# Mutating a minibinder against a DUF2703 protein

The binder covers a largely hydrophobic, mostly helical surface of a bacterial DUF2703 domain-containing protein, with acidic side chains and a strand tryptophan around its edges. The binder itself has 68 residues and three helices.

Target sequence: MNTKTLDLLFLEVDMSNSGKKSCAACDTVTEKLDSTLKVAQPILAEAGYEVRVNRILVSTIEQANQLGFYASPTLRLADAEVSPLHVPGSDARVWHWGGKEFSDPPVGMLLDLLLRGVPKDVDTLKDRELREIPEYVKNYLLPDGRSSEASCRSCG

Starting binder: DEEEEEEEIELMIEAFEEFLGKPLTKKDKEEFRRIMKEYKKNGHTPEARKKFFKQMQKFILRVIKKLQ

This is the structural model for those sequences.
Amino acid sequence: MNTKTLDLLFLEVDMSNSGKKSCAACDTVTEKLDSTLKVAQPILAEAGYEVRVNRILVSTIEQANQLGFYASPTLRLADAEVSPLHVPGSDARVWHWGGKEFSDPPVGMLLDLLLRGVPKDVDTLKDRELREIPEYVKNYLLPDGRSSEASCRSCG
Amino acid sequence: DEEEEEEEIELMIEAFEEFLGKPLTKKDKEEFRRIMKEYKKNGHTPEARKKFFKQMQKFILRVIKKLQ
């Protein structure tokens, strides 16, 4: 039985360009993903799949557009994706799953992703719907967090 | 060996319950056992592996939906 490798993309925004020093690194997401893979990997292996986590730091708006990156962090396996909602005016994230809200991603949601994201063939990925990069992502990627209405470096 | 197979399946159930943070119902345990026993008897052909994955995927998705 030949084993196919599935790339699980772990997309994170690079915060260094926003003038902020703190990174919203999702250690909790990493830990929950690791525990989820321990459960999922044996099952996936029987189906001939091996999951490899590929971490990608999204550093520019062009890169975000090319990847269809609309939320940080984003976990993506084939055409399946999970990502949080941003809380306006805050660095907080809200994860929606099953009509409920969570401050951390529920492990059931991550297991769901791994099981739904197994395609018949990884080359059959679906086209992504075009969306505009959210302001909070742009603010991390642009110097000074400049507003779209001003050309100055200091925007209020 | 049926006894070793059954012990292995029970260990897998316990690991899954630990991951979920709660026990599975009696019906869910019975379904898990049925899927595992069917798969282990089918010789792990490509078709059997595909059927196993679909059955296990459906089972797990149903179980985790109850966590919502």
């Amino acid at each position: 039985m030949n084993t196919k490798t599935l790339d699980l993309l772990f997309l994170e925004v690079d915060m260094s360009n926003s003038g902020k020093k703190s990174c919203a690194a999702c250690d909790t997401v990493t830990e929950k993903l690791d525990s989820t893979l321990k459960v999922a990997q044996p099952i996936l292996a029987e189906a001939g799949y091996e999951v490899r986590v590929n971490r990608i730091l999204v550093s520019t708006i062009e890169q975000a557009n090319q990847l269809g990156f609309y939320a940080s962090p984003t976990l993506r396996l084939a055409d399946a994706e999970v990502s949080p909602l941003h809380v306006p005016g805050s660095d907080a994230r809200v994860w929606h799953w099953g009509g409920k809200e969570f401050s951390d991603p529920p492990v059931g949601m991550l297991l769901d992703l791994l099981l739904r994201g197994v395609p018949k063939d990884v080359d059959t990925l679906k086209d992504r719907e075009l969306r505009e990069i959210p302001e909070y992502v742009k603010n991390y990627l642009l110097p000074d967090g400049r507003s779209s209405e001003a050309s100055c470096r200091s925007c209020g | 060996d049926e006894e070793e197979e059954e012990e292995e399946i029970e260990l897998m159930i316990e690991a899954f319950e630990e991951f979920l943070g709660k026990p599975l119902t009696k019906k869910d345990k019975e379904e898990f056992r049925r899927i595992m026993k069917e798969y282990k008897k089918n010789g792990h052909t490509p078709e059997a592996r595909k059927k196993f994955f679909k059955q296990m995927q459906k089972f797990i998705l149903r179980v985790i939906k109850k966590l919502q």

Nothing here is measured: the structures are computed, and each ranking expresses how a prediction model rates that variant's interface. Every round mutates the template, meaning the best design so far. Mutated residues always belong to the binder, and the residues they touch belong to the target.

## Round 1: F53->Y

F53, on helix 3, rests against the target's L44, A47, L115 and V118. What does F53->Y do?

Prediction: The variant ranks far worse, and the model cannot place it reliably. Tyrosine adds only a hydroxyl, but burying that polar group among hydrophobic side chains is probably costly.

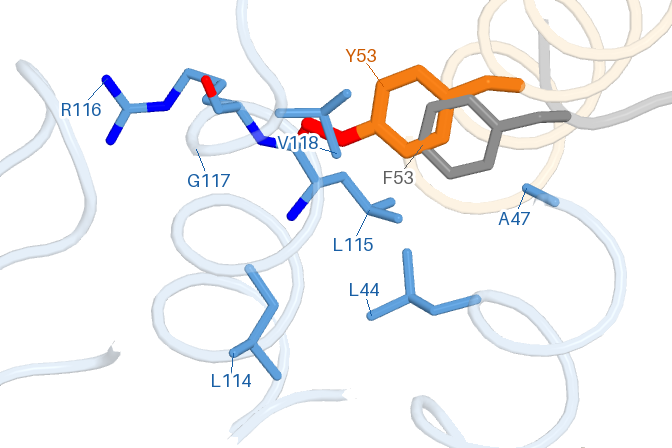
F53->Y near the target's L44, A47, L115 and V118, with the old side chain gray, the new one orange and target residues blue. The close-ups each come from a single predicted structure, whose polar contacts are dashed; the text counts only contacts that most of the models share.

## Round 2: L61->A and Q68->T

L61 on helix 3 touches D112, while the terminal Q68 lies against W97 and G98 and hydrogen-bonds to K100 through its backbone. How do L61->A and Q68->T fare?

Prediction: They rank far worse, with no dependable binding geometry. Both shorten side chains and may cost contact, but their effects cannot be separated.

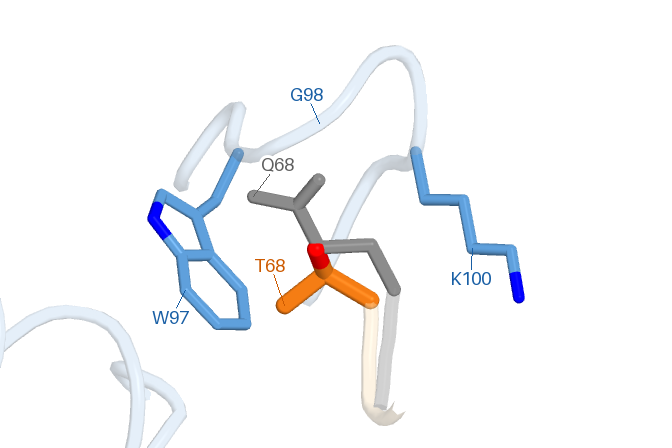
Q68->T, overlaid on the template's pose, near the target's W97, G98 and K100.

## Round 3: R49->H and L61->Q

R49 on helix 3 touches M1 and hydrogen-bonds to the backbone of E46, and L61 meets D112. What follows from R49->H with L61->Q?

Prediction: This pair ranks far worse and its placement is uncertain. Histidine lacks arginine's reach and glutamine is more polar than leucine, so either could be responsible.

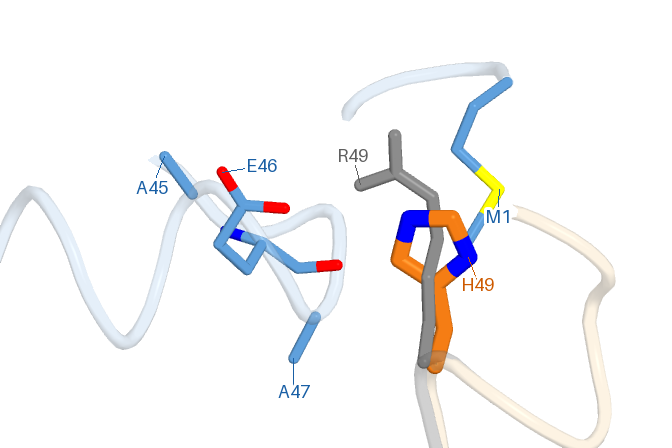
R49->H, overlaid on the template's pose, near the target's M1, E46 and A47.

## Round 4: Y39->F and R49->Y

The binder's Y39, on helix 2, leans on E46, whose backbone also bonds to R49. What happens with Y39->F and R49->Y?

Prediction: The design ranks far worse, without a trustworthy pose. Removing both a hydroxyl and a positive charge may leave the acidic E46 poorly partnered.

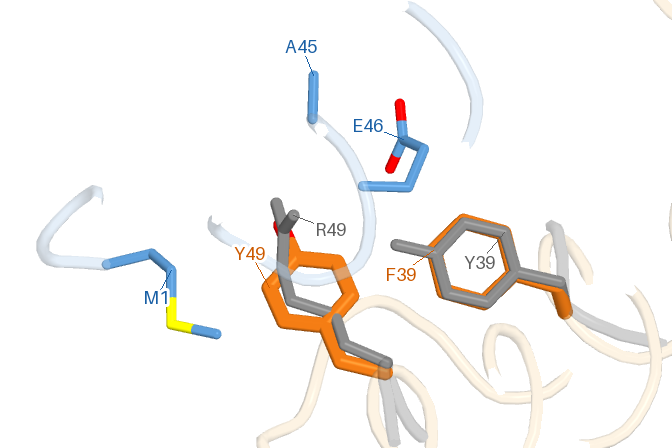
R49->Y and Y39->F, overlaid on the template's pose, near the target's M1, A45 and E46.

## Round 5: F19->L

F19 on helix 1 sits against S35, T36, V39, V107 and L111. How does F19->L compare?

Prediction: Leucine ranks better, and this design becomes the template. L19 keeps the same neighbours, and the binder's F53 now reaches P119. A smaller hydrophobic side chain may let the helices settle more comfortably.

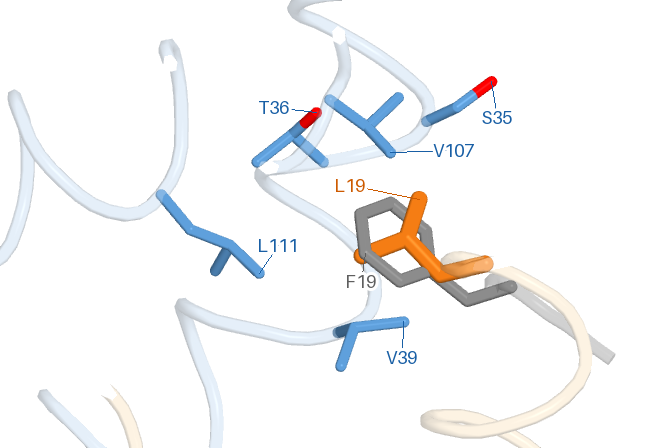
F19->L among the target's S35, T36, V39, V107 and L111.

## Round 6: L19->M and F53->S

L19 occupies the patch around V39 and V107, and F53 contacts L44, A47, L115, V118 and P119. What comes of L19->M plus F53->S?

Prediction: The result ranks far worse and cannot be positioned with confidence. A small polar serine would leave the phenylalanine's site unfilled, a plausible cause, though methionine may contribute.

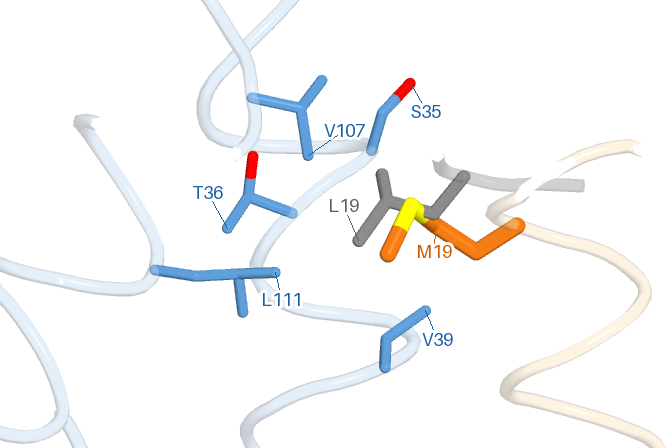
L19->M among the target's S35, T36, V39, V107 and L111.

## Round 7: F16->D

In the template, F16 on helix 1 lies against V39. What is the effect of F16->D?

Prediction: It ranks worse. Aspartate only grazes V39, although the binder's R49 gains contact with A47. A short, charged side chain is probably a poor cover for this nonpolar surface.

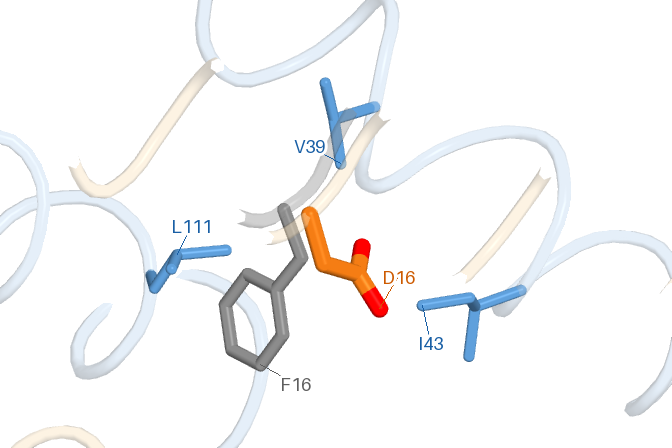
F16->D near the target's V39, I43 and L111.

## Round 8: L20->T and R49->M

L20 on helix 1 just brushes V107, and R49 now has only light contact with E46, A47 and G48. Where do L20->T and R49->M rank?

Prediction: They rank far worse, leaving no reliable pose. Such light contacts do not explain the drop. Losing arginine's charge may matter, or threonine may weaken helix 1.

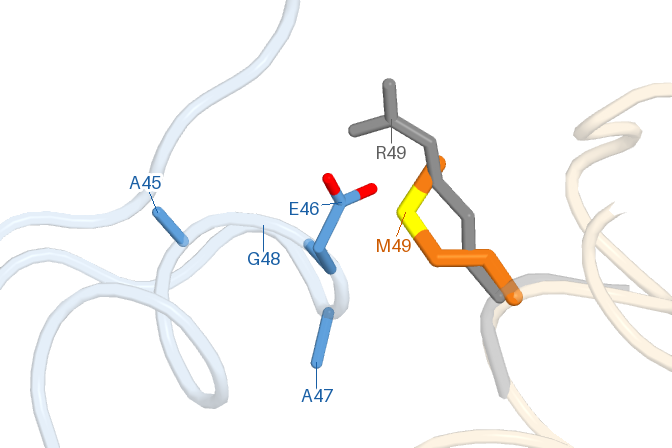
R49->M, overlaid on the template's pose, near the target's E46, A47 and G48.

## Round 9: L19->G

L19 touches S35, T36, V39, V107 and L111. What does L19->G, which removes the side chain, do?

Prediction: The ranking is about the same, and the template keeps leucine. Glycine only skims S35, V39 and V107, while the binder's F16 gains I43. That shift may compensate, and bulk at position 19 appears dispensable.

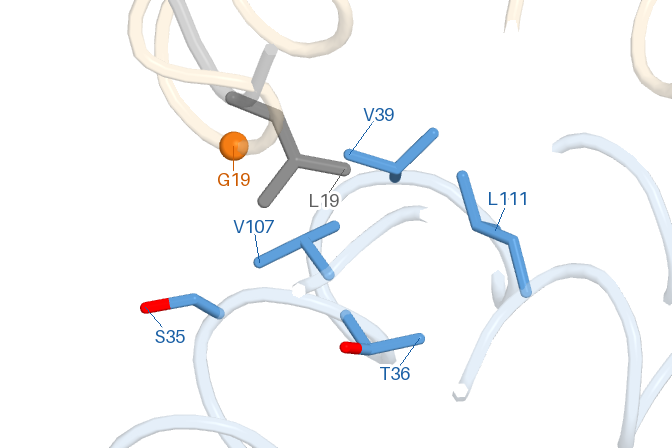
L19->G among the target's S35, T36, V39, V107 and L111.

## Round 10: L19->G and F53->Y

L19 covers the V39 patch, and F53 the site between L44 and V118. How do L19->G and F53->Y behave together?

Prediction: Together they rank worse. G19 again makes little contact, and the binder's F16 and F32 gain I43. Y53 hydrogen-bonds to the backbone of L115 but loses L44. Since glycine alone is neutral, tyrosine is the likely cause, in line with round 1.

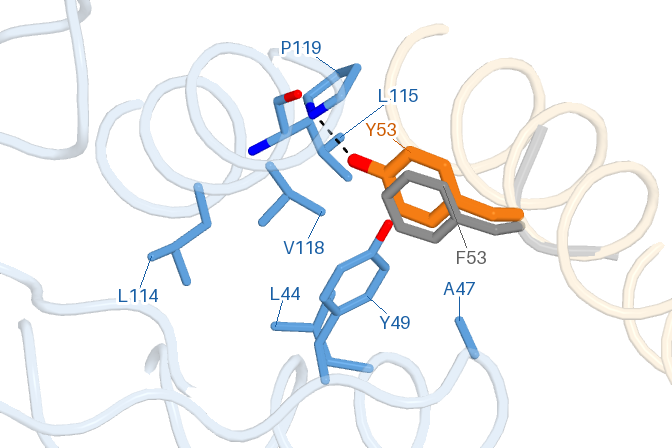
F53->Y near the target's L44, A47, L115, V118 and P119.

## Round 11: F16->H and L19->M

F16 and L19, a helical turn apart, share contact with V39. What results from F16->H with L19->M?

Prediction: This combination ranks worse. H16 retains V39, but M19 holds only V39 and V107. Elsewhere on the binder, Q57 loses its hydrogen bond to L115, F53 loses P119, and E8 approaches the target's like-charged E46. These costs may outweigh new contacts from binder residues M36 and Y39.

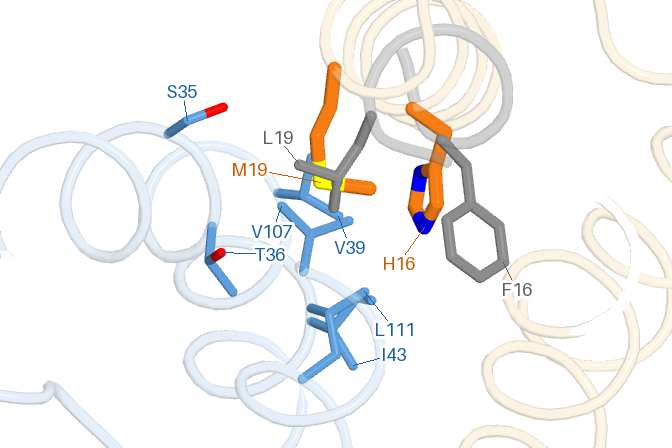
L19->M and F16->H near the target's V39, I43, V107 and L111.

## Round 12: H44->L and Q68->E

The binder's loop residue H44 grazes E46, and Q68 rests on W97 and G98. How do H44->L and Q68->E compare with the template?

Prediction: They rank about level with it and are not kept. The new leucine brushes M1, while E68 preserves both contacts and makes a backbone hydrogen bond to K100. Glutamate probably fits because it resembles glutamine in shape.

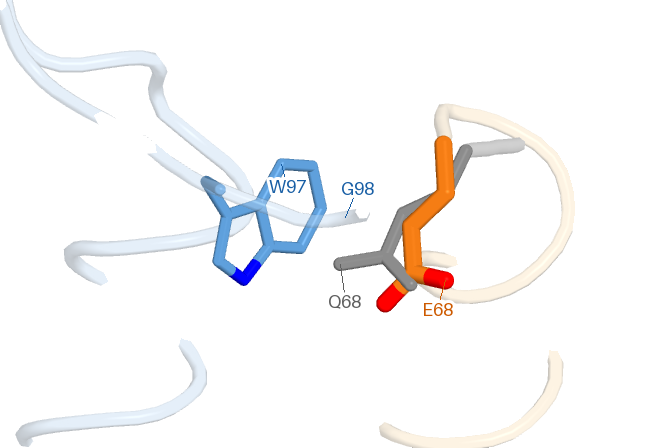
Q68->E beside the target's W97 and G98.

## Round 13: L19->Q and M56->Q

L19 lies over V39 and its neighbours, and M56 on helix 3 presses against I43. What do L19->Q and M56->Q bring?

Prediction: The variant ranks far worse, with no convincing placement. Both mutations put polar amides against hydrophobic surface, where shedding water is likely to be unfavorable.

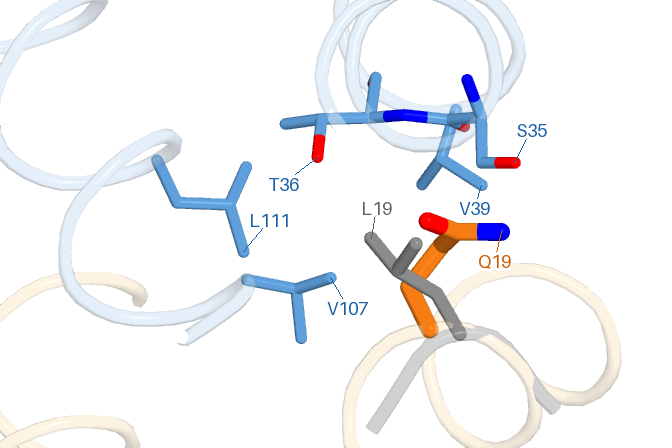
L19->Q, overlaid on the template's pose, near the target's T36, V39, V107 and L111.

## Round 14: M12->R and K40->V

M12 on helix 1 lightly touches I43, and K40 on helix 2 has no consistent target contact. What happens with M12->R and K40->V?

Prediction: The pair ranks better, and both enter the template. R12 skims P42 and I43, and V40 still has no steady partner. The binder's R49 gains a salt bridge with E46, while F52 loses I43 and F53 loses P119. Positive charge near E46 may help, but neither mutation can take sole credit.

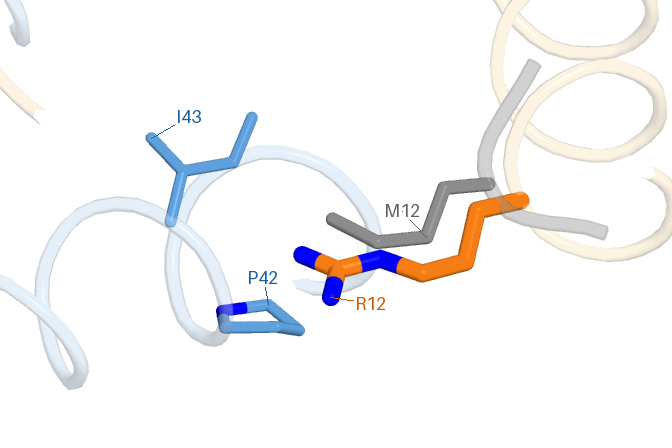
M12->R beside the target's P42 and I43.

## Round 15: I60->L and L61->M

On helix 3, I60 contacts L115, and L61 contacts D112, L115 and R116. How do I60->L and L61->M fare?

Prediction: The ranking hardly moves, so the template stands. L60 keeps L115, while M61 keeps L115 and R116 but loses D112. The salt bridge to E46 passes from the binder's R49 to R12. These similar hydrophobic side chains seem to do much the same job.

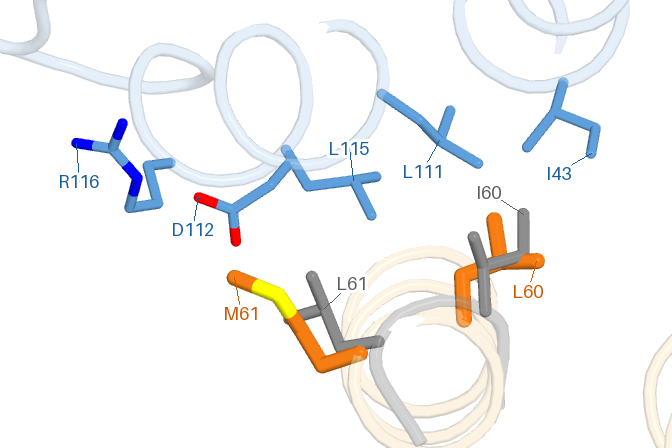
L61->M and I60->L near the target's D112, L115 and R116.

## Round 16: R12->L

R12 sits loosely against P42 and I43. What does R12->L change?

Prediction: Leucine ranks worse. It makes firmer contact with P42, but the binder's R49 loses its salt bridge with E46. This single mutation suggests that arginine's charge is worth more here than added hydrophobic contact.

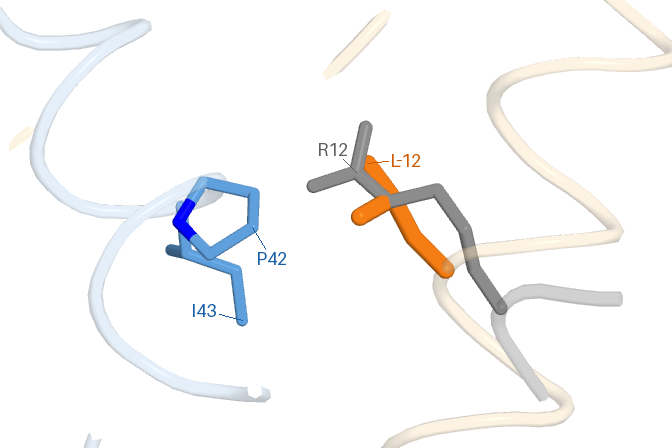
R12->L beside the target's P42 and I43.

## Round 17: R12->M and R49->H

R12 borders P42 and I43, while R49 touches M1 and holds E46 by a salt bridge and a backbone hydrogen bond. What follows from R12->M with R49->H?

Prediction: The design ranks far worse, and its pose is unresolved. Two arginines near E46 disappear at once, which probably undermines the charge match.

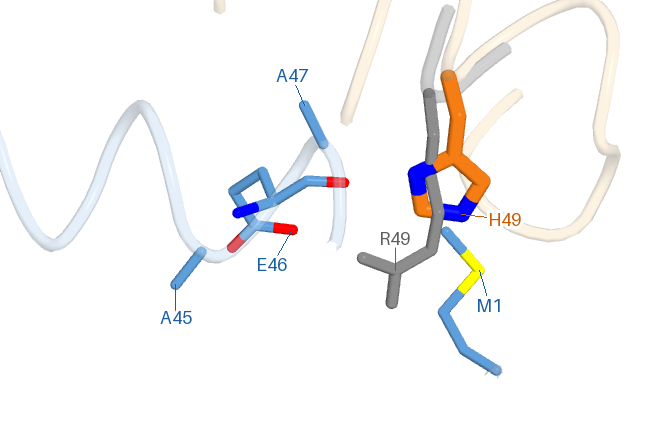
R49->H, overlaid on the template's pose, near the target's M1, E46 and A47.

## Round 18: R12->A and L19->K

R12 grazes P42 and I43, and L19 covers the patch around V39 and V107. How do R12->A and L19->K turn out?

Prediction: They rank far worse, and no reliable complex emerges. One removes a charge near E46 and the other pushes a charge onto mostly nonpolar surface, so both may hurt.

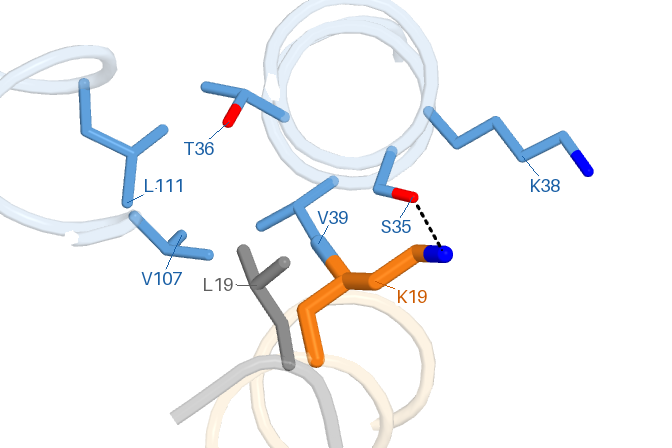
L19->K near the target's K38, V39, V107 and L111.

## Round 19: Y39->M and I60->L

The binder's Y39 touches and hydrogen-bonds to E46, and I60 meets L115. What comes of Y39->M with I60->L?

Prediction: This variant ranks better and becomes the template. M39 only brushes E46, and L60 keeps L115. Elsewhere on the binder, F16 gains V39 and F32 gains I43, while L19 loses L111 and F53 loses L44. R49 trades its salt bridge for a hydrogen bond to the backbone of N2. The mutated residues' own contacts do not explain the gain, which may come from wider repacking.

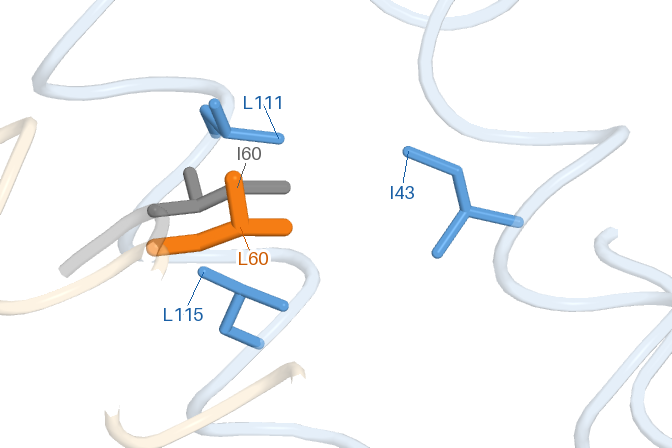
I60->L near the target's I43, L111 and L115.

## The final design

The best design overall carries M12->R, F19->L, Y39->M, K40->V and I60->L. It ranks far better than the start, and its interface is predicted with confidence.

Final binder: DEEEEEEEIELRIEAFEELLGKPLTKKDKEEFRRIMKEMVKNGHTPEARKKFFKQMQKFLLRVIKKLQ

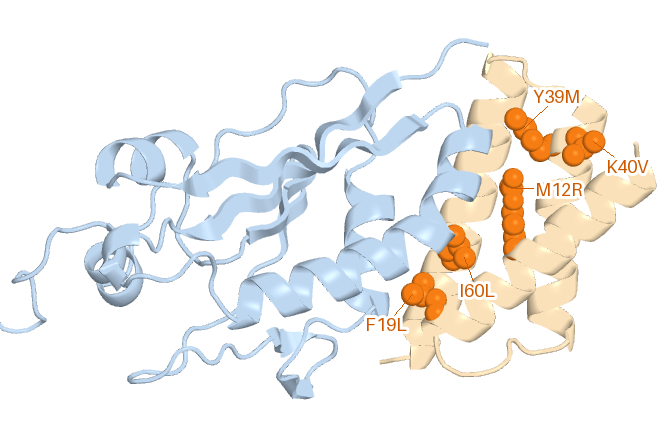
The whole final complex, with the target pale blue, the binder pale orange and side chains that differ from the start as orange spheres.

## What this target wants

The predictions favor a hydrophobic core. The binder's F16 and L19 cover the patch around the target's V39, while F32, F52 and M56 gather on I43. F53 meets A47 and V118, L60 and L61 meet L115, and I64, L67 and Q68 reach W97. Phenylalanine is preferred to tyrosine at binder position 53 and to aspartate at 16. Position 19 favors leucine over phenylalanine and even tolerates glycine.

At the rim, the predictions favor arginines near the target's acidic E46. In the final model, the binder's R12 forms the salt bridge and H44 adds a hydrogen bond, while R49 bonds to the backbone of N2. Every variant lacking R49 ranks far worse, though each carries a second mutation.

The predictions weigh against polar or charged side chains at binder positions 16, 19, 53 and 56, and against giving up either arginine. The evidence is firmest at 12, 16 and 53, where single mutations isolate the effect.